# Mutating a nanobody against a Legionella lysozyme inhibitor domain protein

The target was the C-type lysozyme inhibitor domain-containing protein from Legionella.

Target sequence: MKKGLAVLMVFLGFPVFAGTKTMECVLQGVSERVIFALPEKAGEMPSIDFVYPVKVSLYSLRDNNLLLMAVDSEDSSRPRLFISAQKTANQSGYDGQFMTDAGGNALQVDNGPVRCHLKQLNRPE

Starting nanobody, numbered sequentially along the chain: QVQLQESGGGLVQPGGSLRLSCAASGSTSSINTMGWYRQVPGKERELVATISRFGSTYFADSARGRFTISRGNAKNTVYLQMNNLKPEDTAVYYCWSKLVLTGDGGTWGQGTQVTVSS

Predicted starting complex, target first:
């Protein structure tokens, strides 16, 4: 698969996680975090964990700016998660705003401050 | 490599209750959101309920108000309490788990049959 470039990382037991960076975002006001591994190539979309199954439709992480949008995995016309954040001057973090929709047929929208931080995964040994 | 095993399915009368359980084994440290889908023969699987490892829950409209979902202390077991069951709840129920750091869409259990019939 085009996204399966963990190809060489599998062959040495579990060294595939060495040096992997993740973004962890805390959504203020909801009992939820968004966690994803940083894609290695520009243009690749991360896979994210969210309480509702989603598919990322827009992702950009530049020096100062994080932009992420994910839609319902079964209905690409329905946004379920949006994050827009800017890098903080004194930290390796990003502060901004989020929107989530956890509703069924009717909307159940939450929004508020989001704080995201880069983290490095520990090696699996 | 995460394996999911459902239990608790069976035959129940309309208005009755069932509790489904799903236990995860294997490389469970990568598990985040867990939940349940169901499938009626000839139809696509439909989402029923999910719970994140952070405590957020989601319910499909057909389940909201009648079903509850909870997660065991170790986060590797999920339970679906189904109350006030109706014939239209008859389906195979599949446990599902999201594996975020592997970049795939998740993994599925083998399914457990729920039949609501008088």
């Amino acid at each position: 698969m085009k996204k399966g470039l963990a190809v060489l990382m599998v062959f040495l037991g579990f060294p595939v996680f060495a040096g992997t960076k993740t973004m962890e975002c805390v959504l203020q006001g909801v009992s939820e975090r968004v966690i994803f591994a940083l894609p290695e190539k520009a243009g690749e979309m991360p896979s994210i964990d969210f309480v509702y199954p989603v598919k990322v439709s827009l992702y950009s992480l530049r020096d100062n700016n994080l932009l992420l949008m994910a839609v319902d995995s079964e209905d690409s016309s329905r946004p379920r998660l949006f994050i827009s954040a800017q890098k903080t001057a004194n930290q390796s973090g990003y502060d901004g705003q989020f929107m989530t929709d956890a509703g069924g047929n009717a909307l159940q929208v939450d929004n508020g401050p989001v704080r995201c931080h880069l983290k490095q995964l520990n090696r699996p040994e | 490599q995460v394996q999911l095993q459902e239990s608790g399915g069976g035959l129940v009368q309309p208005g009755g209750s069932l509790r489904l359980s799903c236990a995860a084994s294997g490389s469970t440290s990568s598990i985040n959101t867990m939940g349940w889908y169901r499938q009626v023969p000839g139809k696509e699987r439909e989402l029923v309920a999910t719970i994140s490892r952070f405590g957020s829950t989601y319910f499909a409209d057909s389940a909201r108000g009648r079903f509850t979902i909870s997660r065991g202390n170790a986060k590797n077991t999920v339970y679906l309490q189904m109350n006030n069951l109706k014939p239209e709840d008859t389906a195979v129920y599949y446990c599902w788990s999201k594996l975020v750091l592997t970049g795939d869409g998740g993994t599925w259990g083998q399914g457990t049959q729920v039949t609501v019939s008088s």

Every structure and outcome below came from computational prediction rather than from an assay.

## Trial 1: I31L, R53S, T102V

In the starting nanobody, Ile31 (CDR1), Arg53 (CDR2) and Thr102 (CDR3) had no stable contact with the target. The triple mutant was predicted to bind better and became the reference. Of the new residues, only Leu31 engaged the target, resting against its Ile35. That hydrophobic pairing may have helped, but its effect was not isolated.

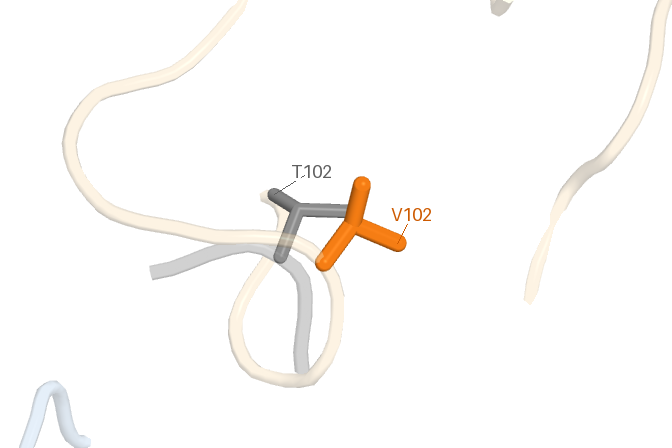
T102V, with the old side chain gray and the new one orange; target residues, blue in these close-ups, are too distant to appear here. The close-ups each come from a single predicted structure, whose polar contacts are dashed; some don't hold up in repeat predictions, and the text doesn't count them.

## Trial 2: T50Y, D104S

Thr50 in CDR2 hydrogen-bonded to the backbone of target Val51, while Asp104 in CDR3 grazed target Ser47. The variant was a far poorer predicted binder and could not be placed confidently on the target. A tyrosine ring may have been too bulky for a site so near the target backbone, though D104S could have contributed.

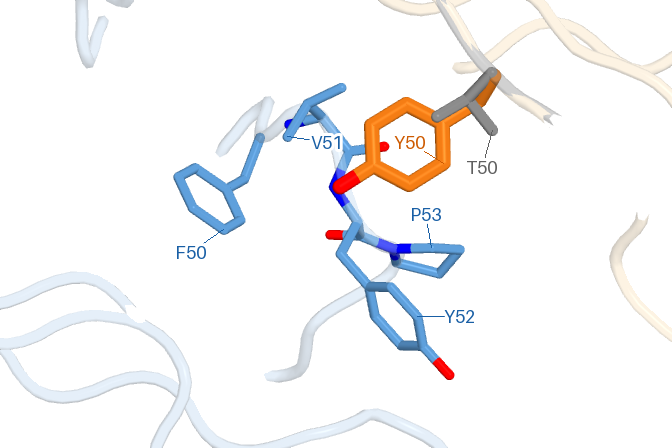
T50Y overlaid on the reference pose, beside target Phe50, Val51, Tyr52 and Pro53.

## Trial 3: S27N, F54G, S56N

Ser27 in CDR1 had no lasting partner. In CDR2, Phe54 lay against target Arg33 and Ile35, and Ser56 hydrogen-bonded to target Ser31 and Glu32 while touching Val51. The predicted effect was strongly negative, and no reliable binding mode emerged. Loss of the aromatic ring was a plausible cause, since glycine has no side chain to cover that target strand.

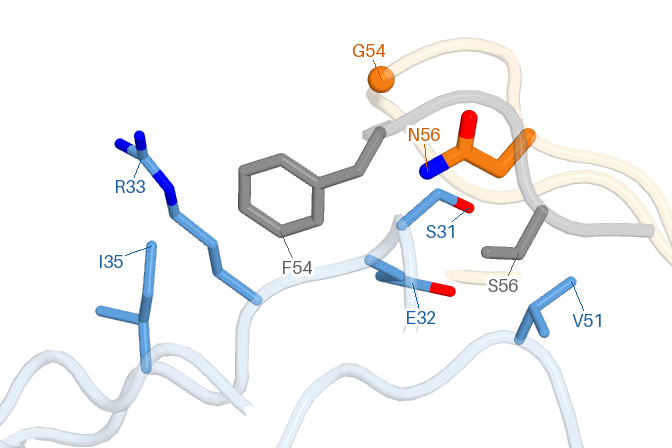
S56N and F54G, with target Ser31, Glu32, Arg33, Ile35 and Val51.

## Trial 4: F54P, L101Q, D104E

The binder's Phe54 covered target Arg33 and Ile35. In CDR3, Leu101 brushed target Thr22, Ala37 and Leu121, and Asp104 just reached target Ser47. This combination greatly underperformed in silico, leaving its position on the target uncertain. Proline removed the aromatic surface and may have distorted CDR2, but the blame could not be divided among the mutations.

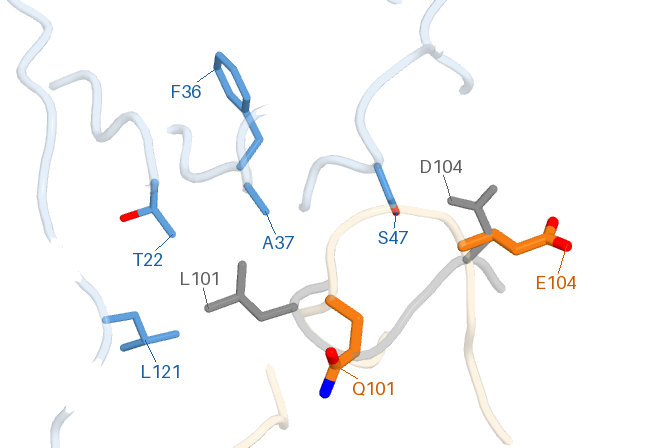
L101Q and D104E overlaid on the reference pose, near target Thr22, Ala37, Ser47 and Leu121.

## Trial 5: S30G, S52N

Ser30 in CDR1 made no consistent contact, and Ser52 in CDR2 hydrogen-bonded to target Glu32. Predicted to bind far better, the double mutant became the reference.

Asn52 hydrogen-bonded to the backbones of target Arg33 and Asp49, while Gly30 remained without a partner. The nanobody shifted: its Thr33 traded its earlier bonds to target Asp49 for one to that residue's backbone, and its Ser56 lost the bond to target Glu32. Asparagine's longer reach and its ability to both donate and accept probably helped bridge two target segments, although glycine may also have eased the shift.

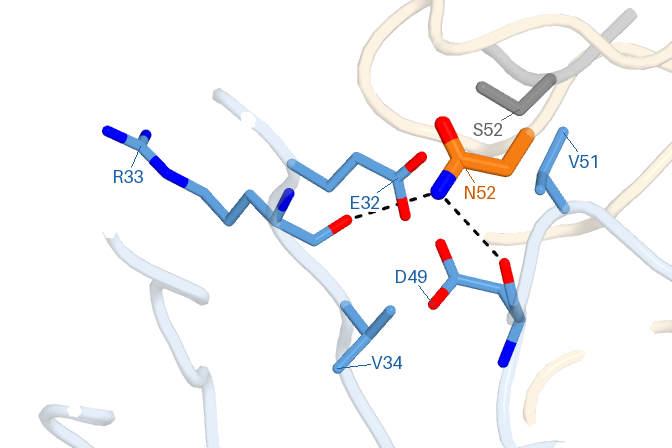
S52N among target Glu32, Arg33, Val34, Asp49 and Val51.

## Trial 6: G103I

Gly103 in CDR3 had only a glancing contact with target Met45. The mutation was predicted to be neutral and was not kept. Ile103 leaned on target Glu44, a charged neighbor that presumably offered a hydrophobic side chain little reward.

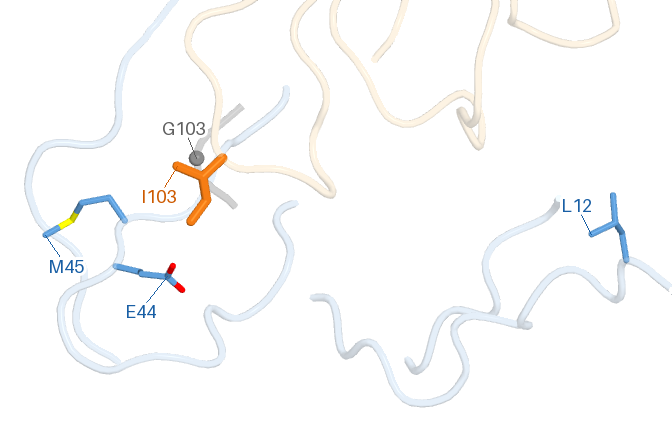
G103I near target Leu12, Glu44 and Met45.

## Trial 7: L101G, G106L

Within CDR3, Leu101 lightly touched target Pro15 and Ser47, and Gly106 had no regular contact. The pair was predicted to be strongly deleterious. Gly101 formed a backbone-to-backbone hydrogen bond with target Ser47, but the nanobody moved and its Val100 left target Ile35. Leu106 found no partner. Adding one glycine and removing another may have changed the loop's preferred shape.

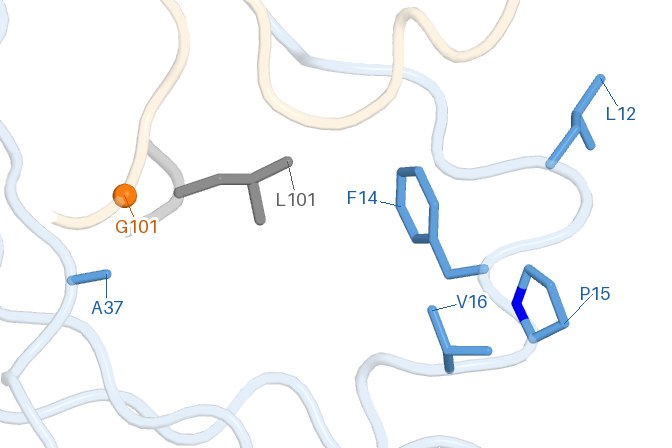
L101G with target Leu12, Phe14, Pro15, Val16 and Ala37.

## Trial 8: L99E

Leu99 in CDR3 hydrogen-bonded through its backbone to target Ser47. The mutant was a better predicted binder and was carried forward as the reference. Glu99 made the same backbone bond, so the contacts did not explain the gain.

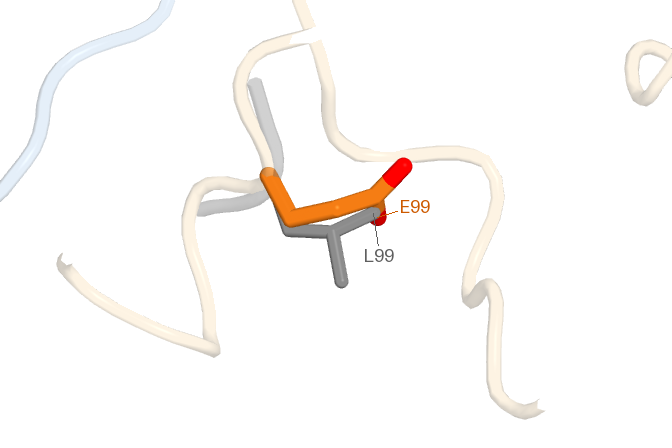
L99E, with no target residue near enough to be drawn.

## Trial 9: T33H, F54Q

Thr33 in CDR1 hydrogen-bonded to the backbones of target Asp49 and Phe50, while the binder's Phe54 spanned target Glu24, Arg33, Val34 and Ile35. The variant was predicted to bind far worse.

His33 kept only the Phe50 bond and met target Tyr52 and Pro53. Gln54 bonded to the backbone of target Arg33 but no longer covered Val34 or Ile35. In the shifted complex, the binder's Thr50 and Asn52 each lost a bond to the target backbone. The new contacts apparently did not repay these losses.

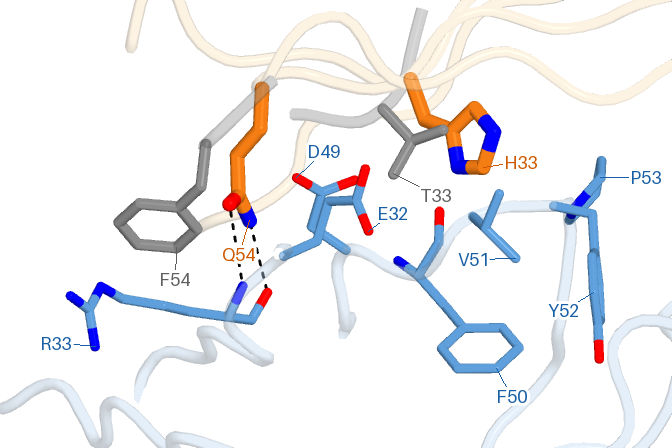
F54Q and T33H, with target Glu32, Arg33 and Asp49 through Pro53.

## Trial 10: T50I

The binder's Thr50 hydrogen-bonded to the backbone of target Val51 and sat against Pro53. On its own, this mutation had a large negative predicted effect. Ile50 touched both residues but lacked the bond, and the binder's Thr33 and Glu99 lost hydrogen bonds too. Isoleucine is branched like threonine but larger and without a hydroxyl, which suggested that this site needed a compact polar residue.

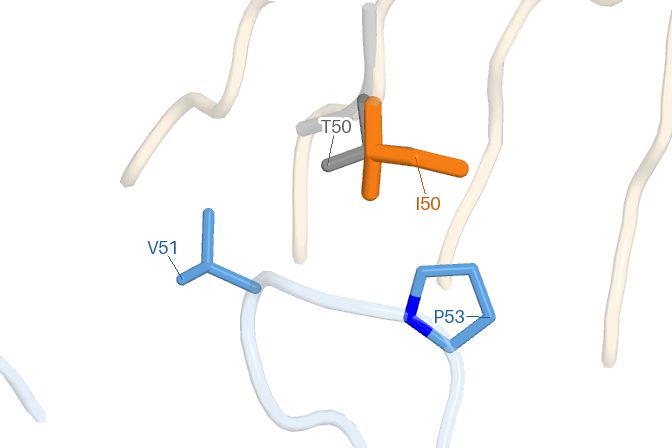
T50I beside target Val51 and Pro53.

## Trial 11: N32L, F54Q

Asn32 in CDR1 skimmed target Asp49, and Phe54 in CDR2 rested on target Glu24 and Arg33 through Ile35. In silico, the variant underperformed the reference by a wide margin. Leu32 contacted target Ser47 and Asp49, and Gln54 behaved as in trial 9. Again the nanobody shifted, its Leu31 left target Ile35, and its Asn52 lost the bond to target Arg33. The repetition pointed toward F54Q, although it was never tested alone.

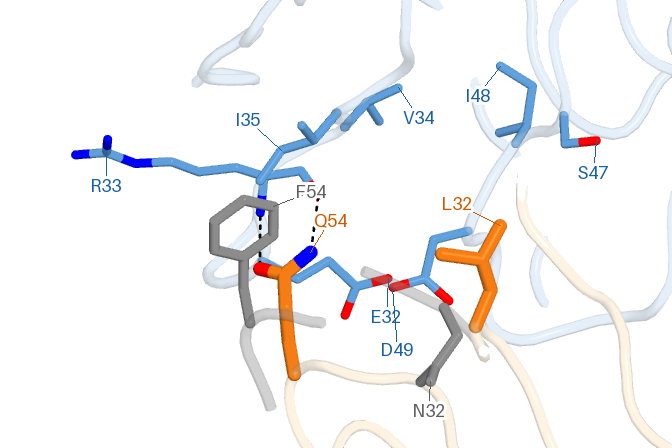
F54Q and N32L, with target Glu32 through Ile35 and Ser47 through Asp49.

## Trial 12: S53L, F54M, V100P

In CDR2, Ser53 by now hydrogen-bonded to target Asp49 through both backbone and side chain, and Phe54 covered the patch around target Ile35. Val100 in CDR3 nestled against target Ile35, Phe36, Ala37 and Asp49. Together the mutations were predicted to be highly deleterious, and no dependable complex resulted. Losing the hydroxyl, losing the aromatic ring or constraining CDR3 could each have been responsible.

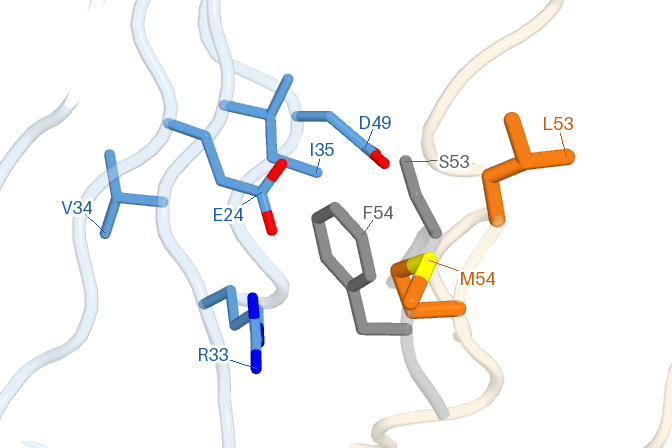
F54M and S53L near target Glu24, Arg33, Val34, Ile35 and Asp49.

## Trial 13: E99D, L101I

In CDR3, the Glu99 backbone bonded to target Ser47, and Leu101 touched target Leu121. Predicted binding was essentially unchanged, so the reference stayed. Asp99 only grazed target Ser47, Ile101 turned to target Phe17 and Thr20, and the binder's Val100 left target Phe36 and Ala37. These conservative changes seemed to exchange contacts of similar value.

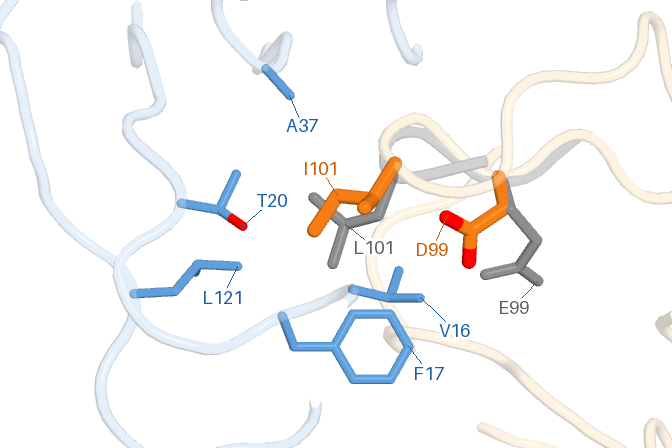
L101I and E99D, with target Val16, Phe17, Thr20, Ala37 and Leu121.

## Trial 14: S53P

Ser53 in CDR2 held target Asp49 through its backbone and its hydroxyl. The proline mutant was a much poorer predicted binder, with no trustworthy placement. Proline has neither a backbone NH nor a hydroxyl to offer a carboxylate, and its ring may also have strained the loop.

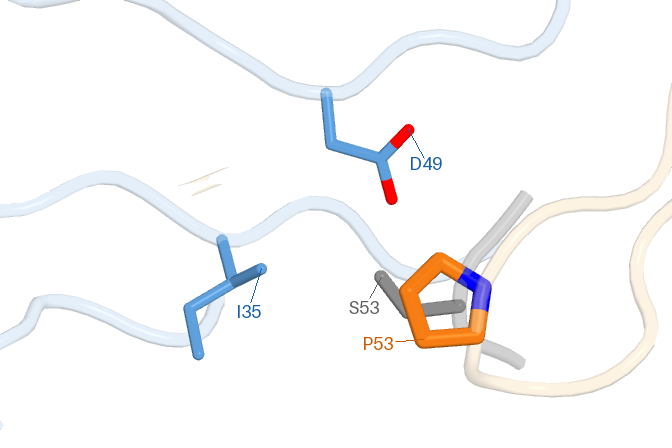
S53P near target Ile35 and Asp49.

## Trial 15: S53A, Y58Q

Both sites lay in CDR2, where Ser53 bonded to target Asp49 and Tyr58 leaned against target Tyr52. Predicted binding was much worse, and the nanobody's orientation was unresolved. Alanine removed a hydroxyl and glutamine an aromatic face, and either loss might have mattered.

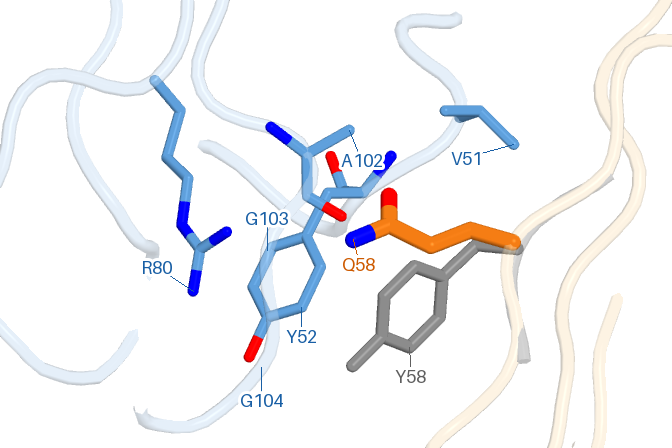
Y58Q overlaid on the reference pose, near target Val51, Tyr52, Arg80 and Ala102.

## Trial 16: T50N, Y58R

In CDR2, Thr50 bonded to the backbone of target Val51 and touched Pro53, while Tyr58 met target Tyr52. The predicted effect was again sharply negative.

Asn50 preserved the backbone bond, and Arg58 formed a salt bridge with target Glu32 but gave up Tyr52. The nanobody moved, separating its Leu31 from target Ile35 and its framework Leu47 from target Pro53. The added charge pair probably could not compensate for the disturbed packing.

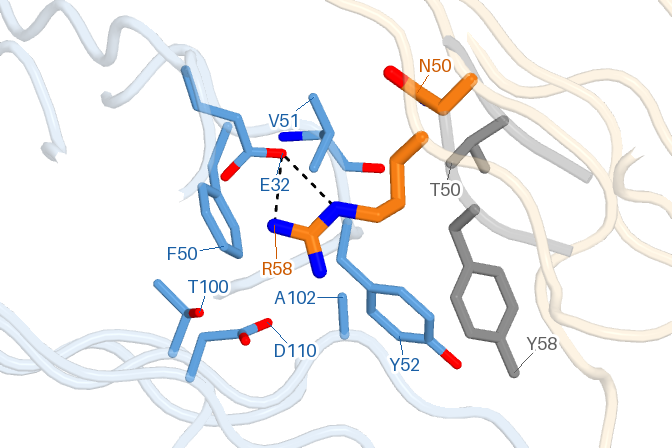
Y58R and T50N, with target Glu32, Phe50, Val51, Tyr52 and Ala102.

## The best design and what the target favored

The reference from trial 8 was the best design, predicted to bind far better than the start and with a confidently modelled interface. It carried S30G, I31L, S52N, R53S, L99E and T102V.

Final sequence: QVQLQESGGGLVQPGGSLRLSCAASGSTSGLNTMGWYRQVPGKERELVATINSFGSTYFADSARGRFTISRGNAKNTVYLQMNNLKPEDTAVYYCWSKEVLVGDGGTWGQGTQVTVSS

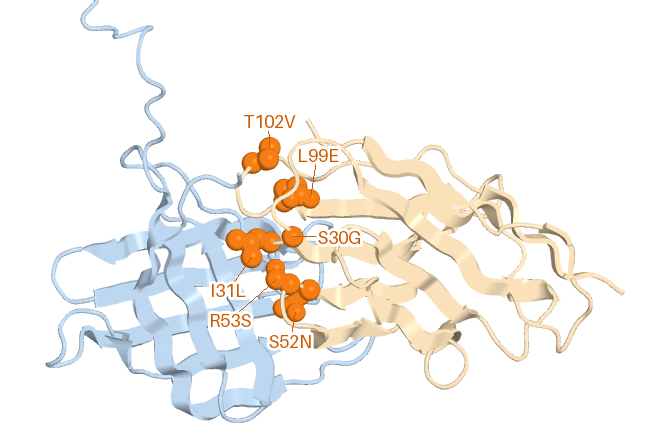
The whole final complex, with the target pale blue, the binder pale orange and side chains that differ from the start as orange spheres.

The predictions favored compact polar binder residues at the center of the interface: Thr33, Thr50, Asn52 and Ser53, hydrogen-bonding to target Asp49 through Val51 and to the backbone of Arg33. Around them they favored hydrophobic or aromatic cover, with binder Leu31, Phe54 and Val100 over target Ile35, and binder Leu47, Tyr58 and Trp96 around target Tyr52 and Pro53. In CDR3, glutamate was preferred to leucine at position 99 for unclear reasons, while G103I and the conservative E99D and L101I pair were tolerated.

The clearest things to avoid, from single mutations, were isoleucine at binder position 50 and proline at 53. Combined mutations also argued against replacing Phe54 or Tyr58, or pairing L101G with G106L. New hydrogen bonds or a salt bridge did not rescue predicted binding when the packing over target Ile35 was disrupted.